The site on this DUF3887 domain-containing protein from Oleiagrimonas sp. posed a problem of mixed chemistry. Its strands and neighboring helices presented nonpolar side chains, with acidic and basic groups close beside them. Covering nonpolar surface is generally favorable, whereas taking water away from a charge is costly without a suitable partner, and a nanobody placed here faced both at once. All structures and binding effects described here came from computation, not measurement.

Target sequence: RSRQENPMIRTQTLVISAAILSLAVTALPSRAAESARSVATCKARSGQMFDALVKKDYGKARAHFGTKMRKQFSVDRIRSVWNTLNKQAGAYKSRGLATAHAEKDFLLVSTPLKFVKGPVHAAVACDSKGRIIGLRLIPTGSAR

Starting nanobody: EVQLVESGGGLVQAGGSLRLSCVASGILLFFFSMAWYRQPPGNERDWVATIRPEGTEYADSVKGRFTVSRDNAKNTLYLQMNSLEPEDTATYYCWDKEEKIWGQGTLVTVSS

The two are predicted to dock like this:
Amino acid sequence: RSRQENPMIRTQTLVISAAILSLAVTALPSRAAESARSVATCKARSGQMFDALVKKDYGKARAHFGTKMRKQFSVDRIRSVWNTLNKQAGAYKSRGLATAHAEKDFLLVSTPLKFVKGPVHAAVACDSKGRIIGLRLIPTGSAR
Amino acid sequence: EVQLVESGGGLVQAGGSLRLSCVASGILLFFFSMAWYRQPPGNERDWVATIRPEGTEYADSVKGRFTVSRDNAKNTLYLQMNSLEPEDTATYYCWDKEEKIWGQGTLVTVSS
Repeated sequence: RSRQENPMIRTQTLVISAAILSLAVTALPSRAAESARSVATCKARSGQMFDALVKKDYGKARAHFGTKMRKQFSVDRIRSVWNTLNKQAGAYKSRGLATAHAEKDFLLVSTPLKFVKGPVHAAVACDSKGRIIGLRLIPTGSAR
Repeated sequence: EVQLVESGGGLVQAGGSLRLSCVASGILLFFFSMAWYRQPPGNERDWVATIRPEGTEYADSVKGRFTVSRDNAKNTLYLQMNSLEPEDTATYYCWDKEEKIWGQGTLVTVSS
């Protein structure tokens, strides 16, 4: 817990010594730690979105959308998309293991969704703050 | 399955404008990384513009004249081409980076 403030308080005084150079290490988290946290957040929010869609809670499904995506994806619109998918692919059954990786300027989470009539590939894009900024749903027959 | 279909090409006078469309089927909403390429007669396919969730990029030869945009409600990518020059004559293609698929192309001819 490199960000934990055991050794440092802020204006809390400091008894300063040569070890104080190690106290200056209260800097920002490493890039690897930030990446791991962002990936975990995007994966979690992707799952929460699908769980909400399954429950037909379209407000909750939009909870983590970025500003542009919220404007383009009203409650009525996301309900229509989800209903269309269920009409085409049948009832939702489950989702498989989500996998994630970074693209140049967004995180991508891929999740296989299982419906009665076949699989649907879901891809969710997140920005660096874990907001959902893209969604793609591709019914069965994809080369993947 | 995913298919891309371009339209809007045609014959136009130099200095004119055209708007190309690329409609994606089999995908429900939000393009991730999409691009326009063009293939001049007898030449290789050249990159024109890219649109990503976080921004756009353009080839130097089209900056200021071409604008890429999208309408996610219609699953449509657009290329607005202004101040067209004879050198812009080409078959224009859209490209979906995630699916690695091309559209069929639409021919643009710019006459002087």

Residues were numbered sequentially along each chain, not by an antibody scheme. In the starting model, the binder's CDR1 loop lay against the target's F73, V81, L108 and the strand from G134 to L137. CDR2 met the target's D105, F106 and I133, while CDR3 reached its E103, R136 and I138. Each candidate was made from, and compared with, the best design so far, called the template.

## Candidate 1: F30Y/D96N

The F30Y/D96N candidate ranked far worse than the template and was dropped. In CDR1, the binder's F30 had rested against the target's F73, G134 and L135, while D96 in CDR3 had formed a salt bridge with the target's R136. The substitutions added a hydroxyl in nonpolar surroundings and removed the bridge's negative charge. Either could have been costly, but the candidate could not be placed reliably, so its new contacts were unknown.

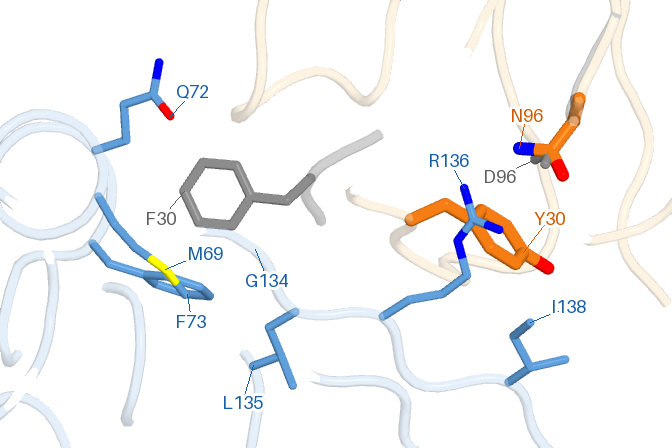
F30Y/D96N laid onto the template's pose near the target's F73, L135 and R136, with old side chains in gray, new ones in orange and target residues in blue. Only one of the repeated predictions is pictured each time, with dashes for its possible hydrogen bonds; only those that persist from model to model count as bonds in the text.

## Candidate 2: F32Y

F32Y made a poorer predicted binder, and the template stood. The binder's F32, in CDR1, had covered a patch formed by the target's L108, A123 to A125, and G134 to R136. No dependable pose emerged with tyrosine. Since it differs only by a hydroxyl, the patch probably lacked the room or the hydrogen-bonding partner that this group needs.

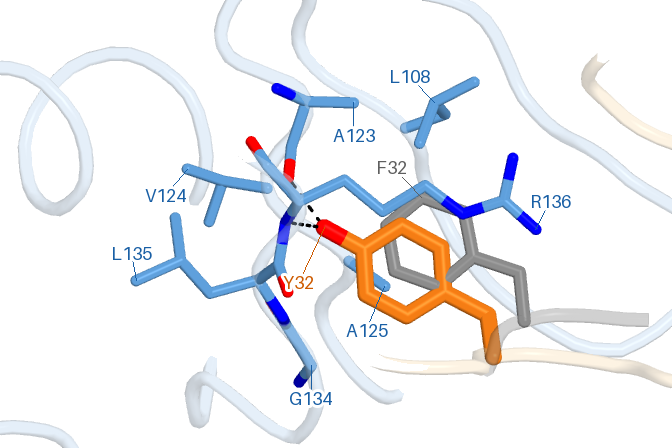
The binder's F32Y beside the target's L108, A123, A125, G134 and R136.

## Candidate 3: I27T/F32H

Together, I27T/F32H were predicted to be very harmful, and neither was kept. The binder's I27 had touched the target's R136, and F32 had occupied the patch around the target's L108. Threonine and histidine made both CDR1 positions more polar, and the binding arrangement became uncertain. Poor burial of histidine would fit the tyrosine result, although threonine may have shared the blame.

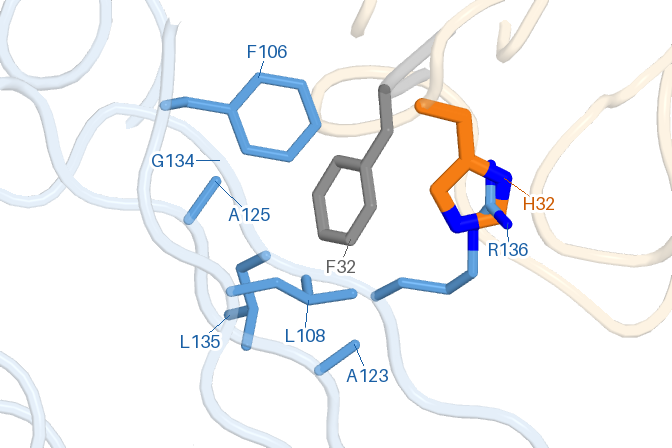
F32H laid onto the template's pose, with the target's F106, L108, A123, A125 and R136.

## Candidate 4: G55S

With G55S, the nanobody ranked better and became the new template. Glycine at this CDR2 position had made no persistent contact, whereas serine formed a hydrogen bond with the target's D105. A small hydroxyl donor suits a carboxylate on a loop, which plausibly explained the gain. Elsewhere, the binder's R52 came to lie against the target's K104, and the binder's E98 drew near the like-charged target residue E103.

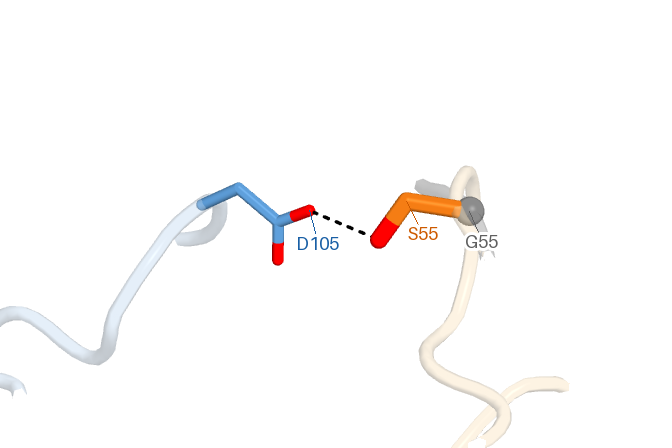
G55S and the target's D105, with the old binder laid onto the new pose.

## Candidate 5: E57D

E57D was predicted to be harmless, ranking about level with the template, which therefore kept glutamate. The binder's E57, in CDR2, had a salt bridge to the target's K104, and aspartate preserved it despite being one methylene shorter. Lysine's long, flexible side chain could presumably accommodate either reach.

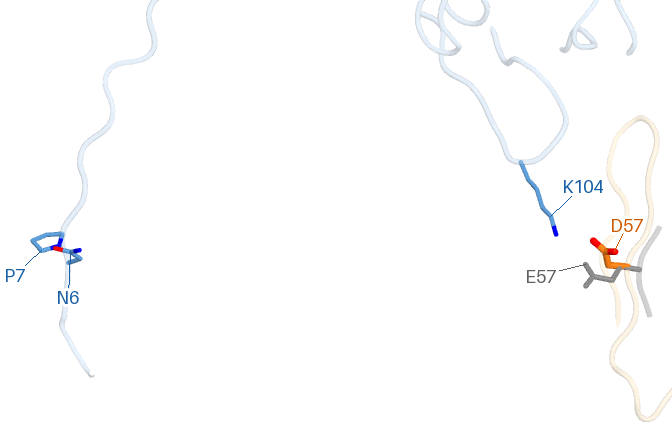
The binder's E57D with the target's K104, N6 and P7.

## Candidate 6: D96N

On its own, D96N gave a far poorer predicted binder and was discarded. Asparagine is close to aspartate in shape but neutral, so it could not reproduce the salt bridge to the target's R136. No trustworthy pose was found. This pointed to the charge at binder position 96 as important, and suggested that D96N could have sufficed to sink the first candidate, leaving the effect of F30Y unresolved.

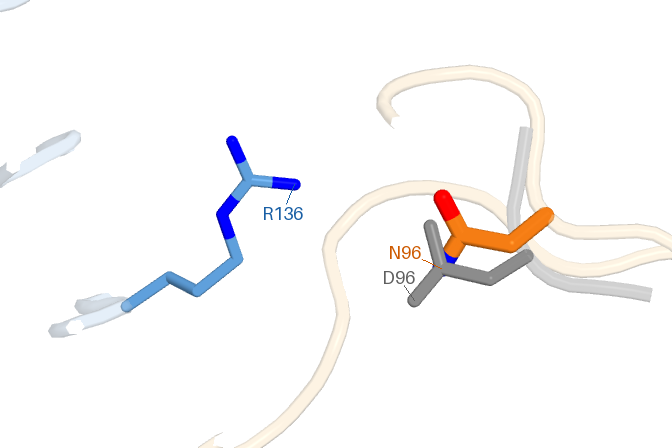
The binder's D96N next to the target's R136.

## Candidate 7: R52T/D96E

R52T/D96E ranked worse and was not carried forward. In CDR2, the binder's R52 had lain against the target's K104, bringing positive charges together. Threonine removed that pairing and hydrogen-bonded to the target's D105, while the binder's E96 retained the bridge to the target's R136.

These reasonable-looking contacts did not explain the loss. The pose shifted, however, and the binder's F30 gained contact with the target's V81. The longer glutamate might have displaced the binder, or arginine's packing might have been missed, but the two effects could not be separated.

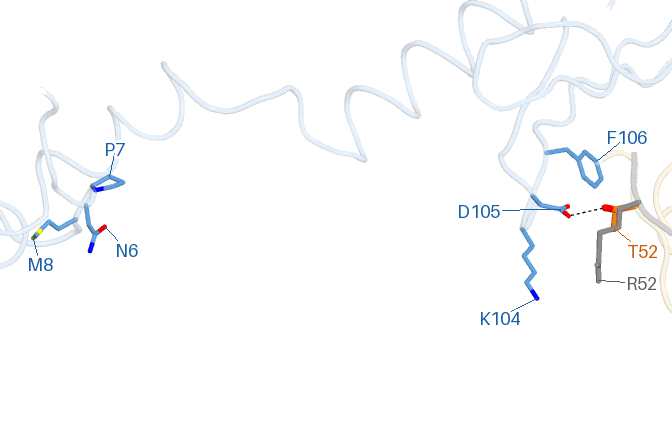
The binder's R52T near the target's K104, D105 and F106.

## Candidate 8: R52Y/E54Y

The pair R52Y/E54Y was predicted to be harmful, leaving the template unchanged. The binder's Y52 kept contact with the target's K104 without arginine's repulsion. The binder's E54 had touched the target's I133 close to the acidic D127; tyrosine there contacted both, along with the target's D105, to which it made a backbone hydrogen bond.

CDR1 changed too. The binder's I27 left the target's I138 for L85 and Q88, and the binder's L28 lost its packing and backbone-to-backbone hydrogen bond with the target's L137. Accommodating bulky rings in one loop may thus have cost more valuable contacts in another.

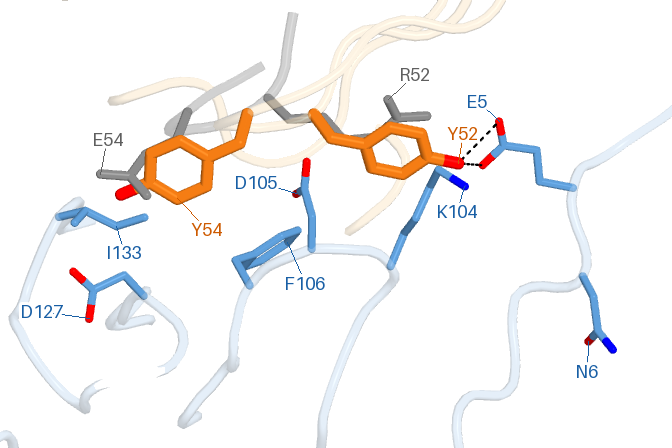
The binder's R52Y/E54Y among the target's K104, D105, F106, D127 and I133.

## Candidate 9: F32K/T50W

F32K/T50W produced a much poorer predicted binder, which was set aside. The binder's F32 had covered the target's L108, A123 and A125, whereas T50 in CDR2 had no lasting target contact. The candidate's placement was too uncertain to read contacts from. Burying lysine's charge on a nonpolar patch beside the target's R136 would be expected to cost energy, though the large tryptophan could also have disturbed the binder.

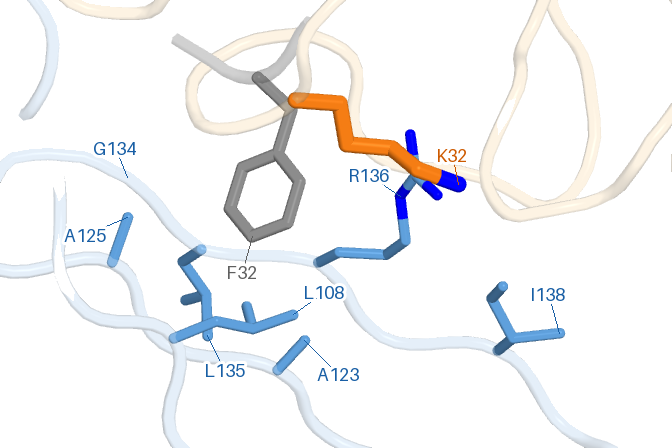
F32K laid onto the template's pose, facing the target's L108, A123, A125 and R136.

## Candidate 10: E54R/E57S

The E54R/E57S candidate ranked far worse and was rejected. Arginine at binder position 54 removed the like-charge pairing with the target's D127 and touched both D127 and I133, but formed no salt bridge. Serine at binder position 57 gave up the bridge to the target's K104, and the binder's R52 also lost its packing against that lysine. Since either acid had served at position 57, losing the charge was a plausible cause, although a penalty from E54R could not be excluded.

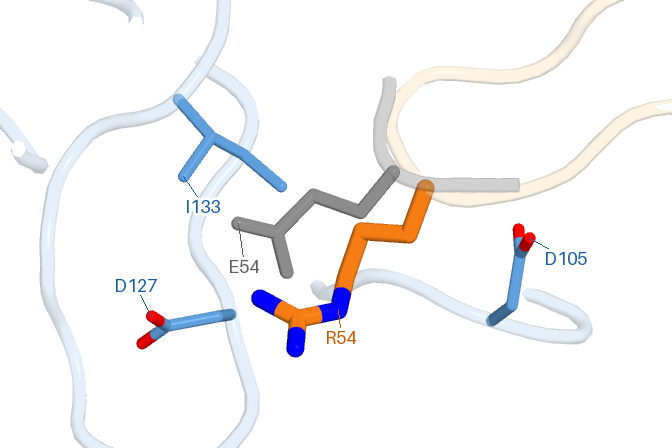
The binder's E54R alongside the target's D105, D127 and I133.

## Candidate 11: F31N/E98Y

F31N/E98Y was a better predicted binder, and both substitutions joined G55S in the template. In CDR1, the binder's F31 had contacted the target's M69, Q72 and I133; asparagine instead hydrogen-bonded to the backbone of I133. In CDR3, the binder's E98 had bridged to the target's R136 while sitting near the negative E103. Tyrosine hydrogen-bonded to E103 and lay against the target's E103, L108 and R136.

The binder's L28 also gained contact with the target's L135, and its F30 with the target's M69 and Q72. Exchanging repulsion for a hydrogen bond and ring packing may have outweighed the lost bridge, but neither substitution was tested alone.

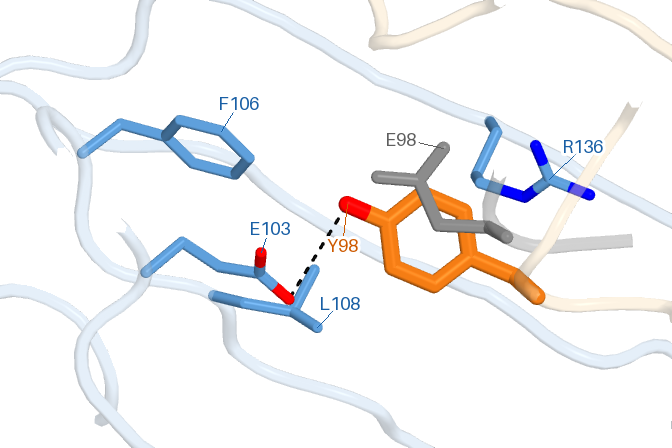
The binder's E98Y with the target's E103, F106, L108 and R136.

## Candidate 12: D96A

D96A was predicted to be severely harmful, so aspartate stayed. The binder's salt bridge to the target's R136 vanished, and alanine made no steady contact in its place. As with asparagine, a neutral side chain here was enough to cause a large loss, strengthening the inference that this arginine needed a charged partner.

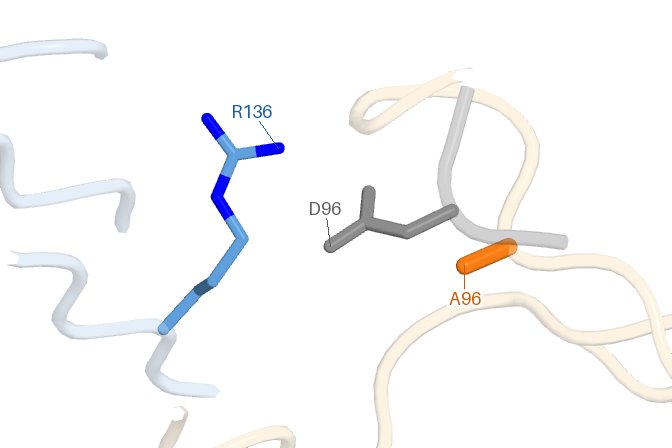
The binder's D96A opposite the target's R136.

## Candidate 13: F32L/E57D

Combining F32L/E57D gave a candidate that ranked better and replaced the template. The binder's L32 kept contact with the target's L108, G134 and R136 but no longer reached A123 to A125 or L135. The binder's D57 maintained the bridge to the target's K104.

Nearby, the binder's N31 and S33 gained hydrogen bonds to the target's Q72 and E103, respectively. Its F30 exchanged the target's M69 for L135, while its L28 and L29 lost packing against the target's L135 and R136. Because E57D had been neutral on an earlier template, leucine was the likelier source of improvement, perhaps by staying nonpolar while letting CDR1 settle differently.

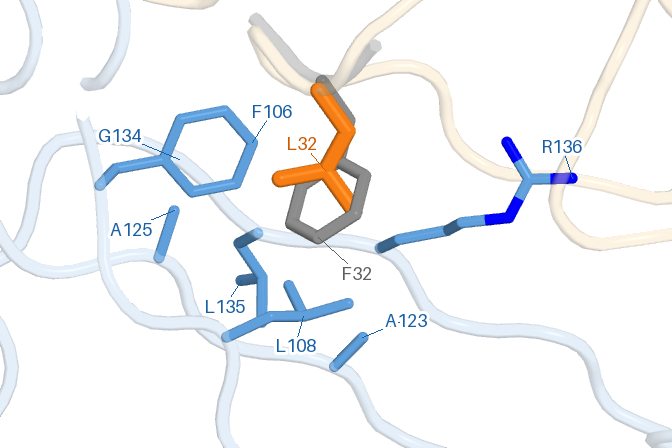
The binder's F32L by the target's F106, L108, A123, A125, G134 and R136.

## Candidate 14: I27T/L29D

I27T/L29D yielded a poorer predicted binder and was not adopted. In CDR1, threonine traded the packing of I27 against the target's I138 for a hydrogen bond to the backbone of the target's L137. The binder's L29 had only grazed the target's L135 and R136, whereas aspartate formed a salt bridge with R136.

Although the binder's L32 gained contact with the target's L135, its S33 and Y98 lost their hydrogen bonds to the target's E103, and Y98 lost its packing there too. The new polar contacts apparently did not repay these losses and the cost of shedding water.

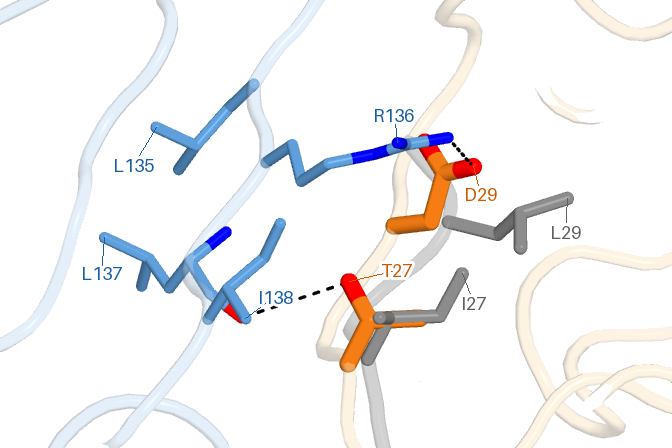
The binder's I27T/L29D along the target's L135, R136, L137 and I138.

## Candidate 15: I27T/L32F

With I27T/L32F, the design ranked far worse, and the template was retained. The binder's T27 again exchanged contact with the target's I138 for a hydrogen bond to the L137 backbone. Phenylalanine regained its broad footprint around the target's A123 to A125, and the binder's L28, L29 and F30 resumed their earlier packing. The hydrogen bonds from the binder's N31 and S33 to the target's Q72 and E103 disappeared. This reversal supported the case for leucine, but I27T appeared only in losing pairs and may have contributed.

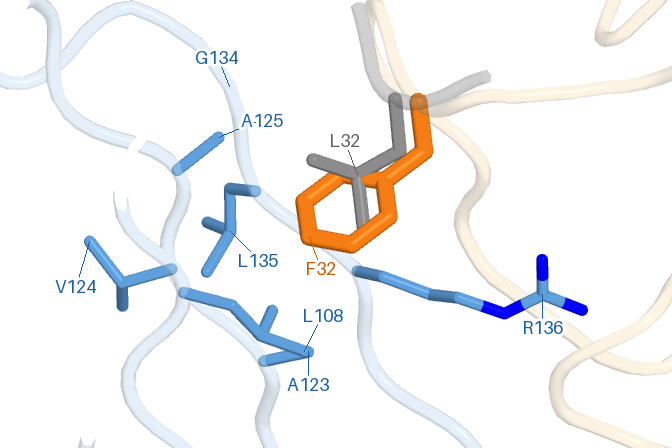
The binder's L32F against the target's L108, A123 to A125, and G134 to R136.

## The resulting design

The best design overall was candidate 13: EVQLVESGGGLVQAGGSLRLSCVASGILLFNLSMAWYRQPPGNERDWVATIRPESTDYADSVKGRFTVSRDNAKNTLYLQMNSLEPEDTATYYCWDKYEKIWGQGTLVTVSS

It carried F31N/F32L/G55S/E57D/E98Y, ranked far better than the starting nanobody, and had a confidently modelled interface.

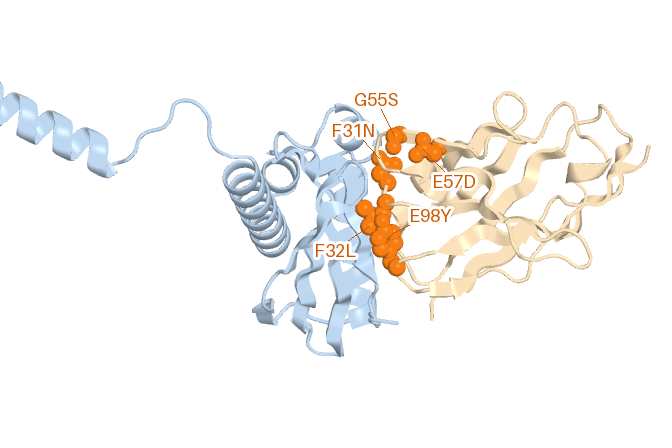
The whole final complex, with the target in pale blue, the binder in pale orange and side chains that differ from the start as orange spheres.

The predictions most clearly favored aspartate at binder position 96, paired with the target's R136, and a nonpolar side chain at position 32 over the target's L108 and G134, with leucine apparently preferable to phenylalanine. In CDR2, they favored serine at 55 for the target's D105 and either acid at 57 for its K104. Asparagine at binder position 31 and tyrosine at 98 were favored as a pair, offering hydrogen bonds to the target's Q72 and E103. The binder's I27, L28, F30 and P53 supplied the surrounding nonpolar contacts, though their individual importance was not established.

The predictions argued against neutralizing binder position 96 or putting polar or charged groups at 32. On weaker evidence, drawn from paired substitutions, they also disfavored threonine at 27, aspartate at 29, tyrosines at 52 and 54, and arginine at 54 combined with loss of the acid at 57. Extra contacts were no guarantee of better predicted binding, particularly when they came at the expense of existing hydrogen bonds.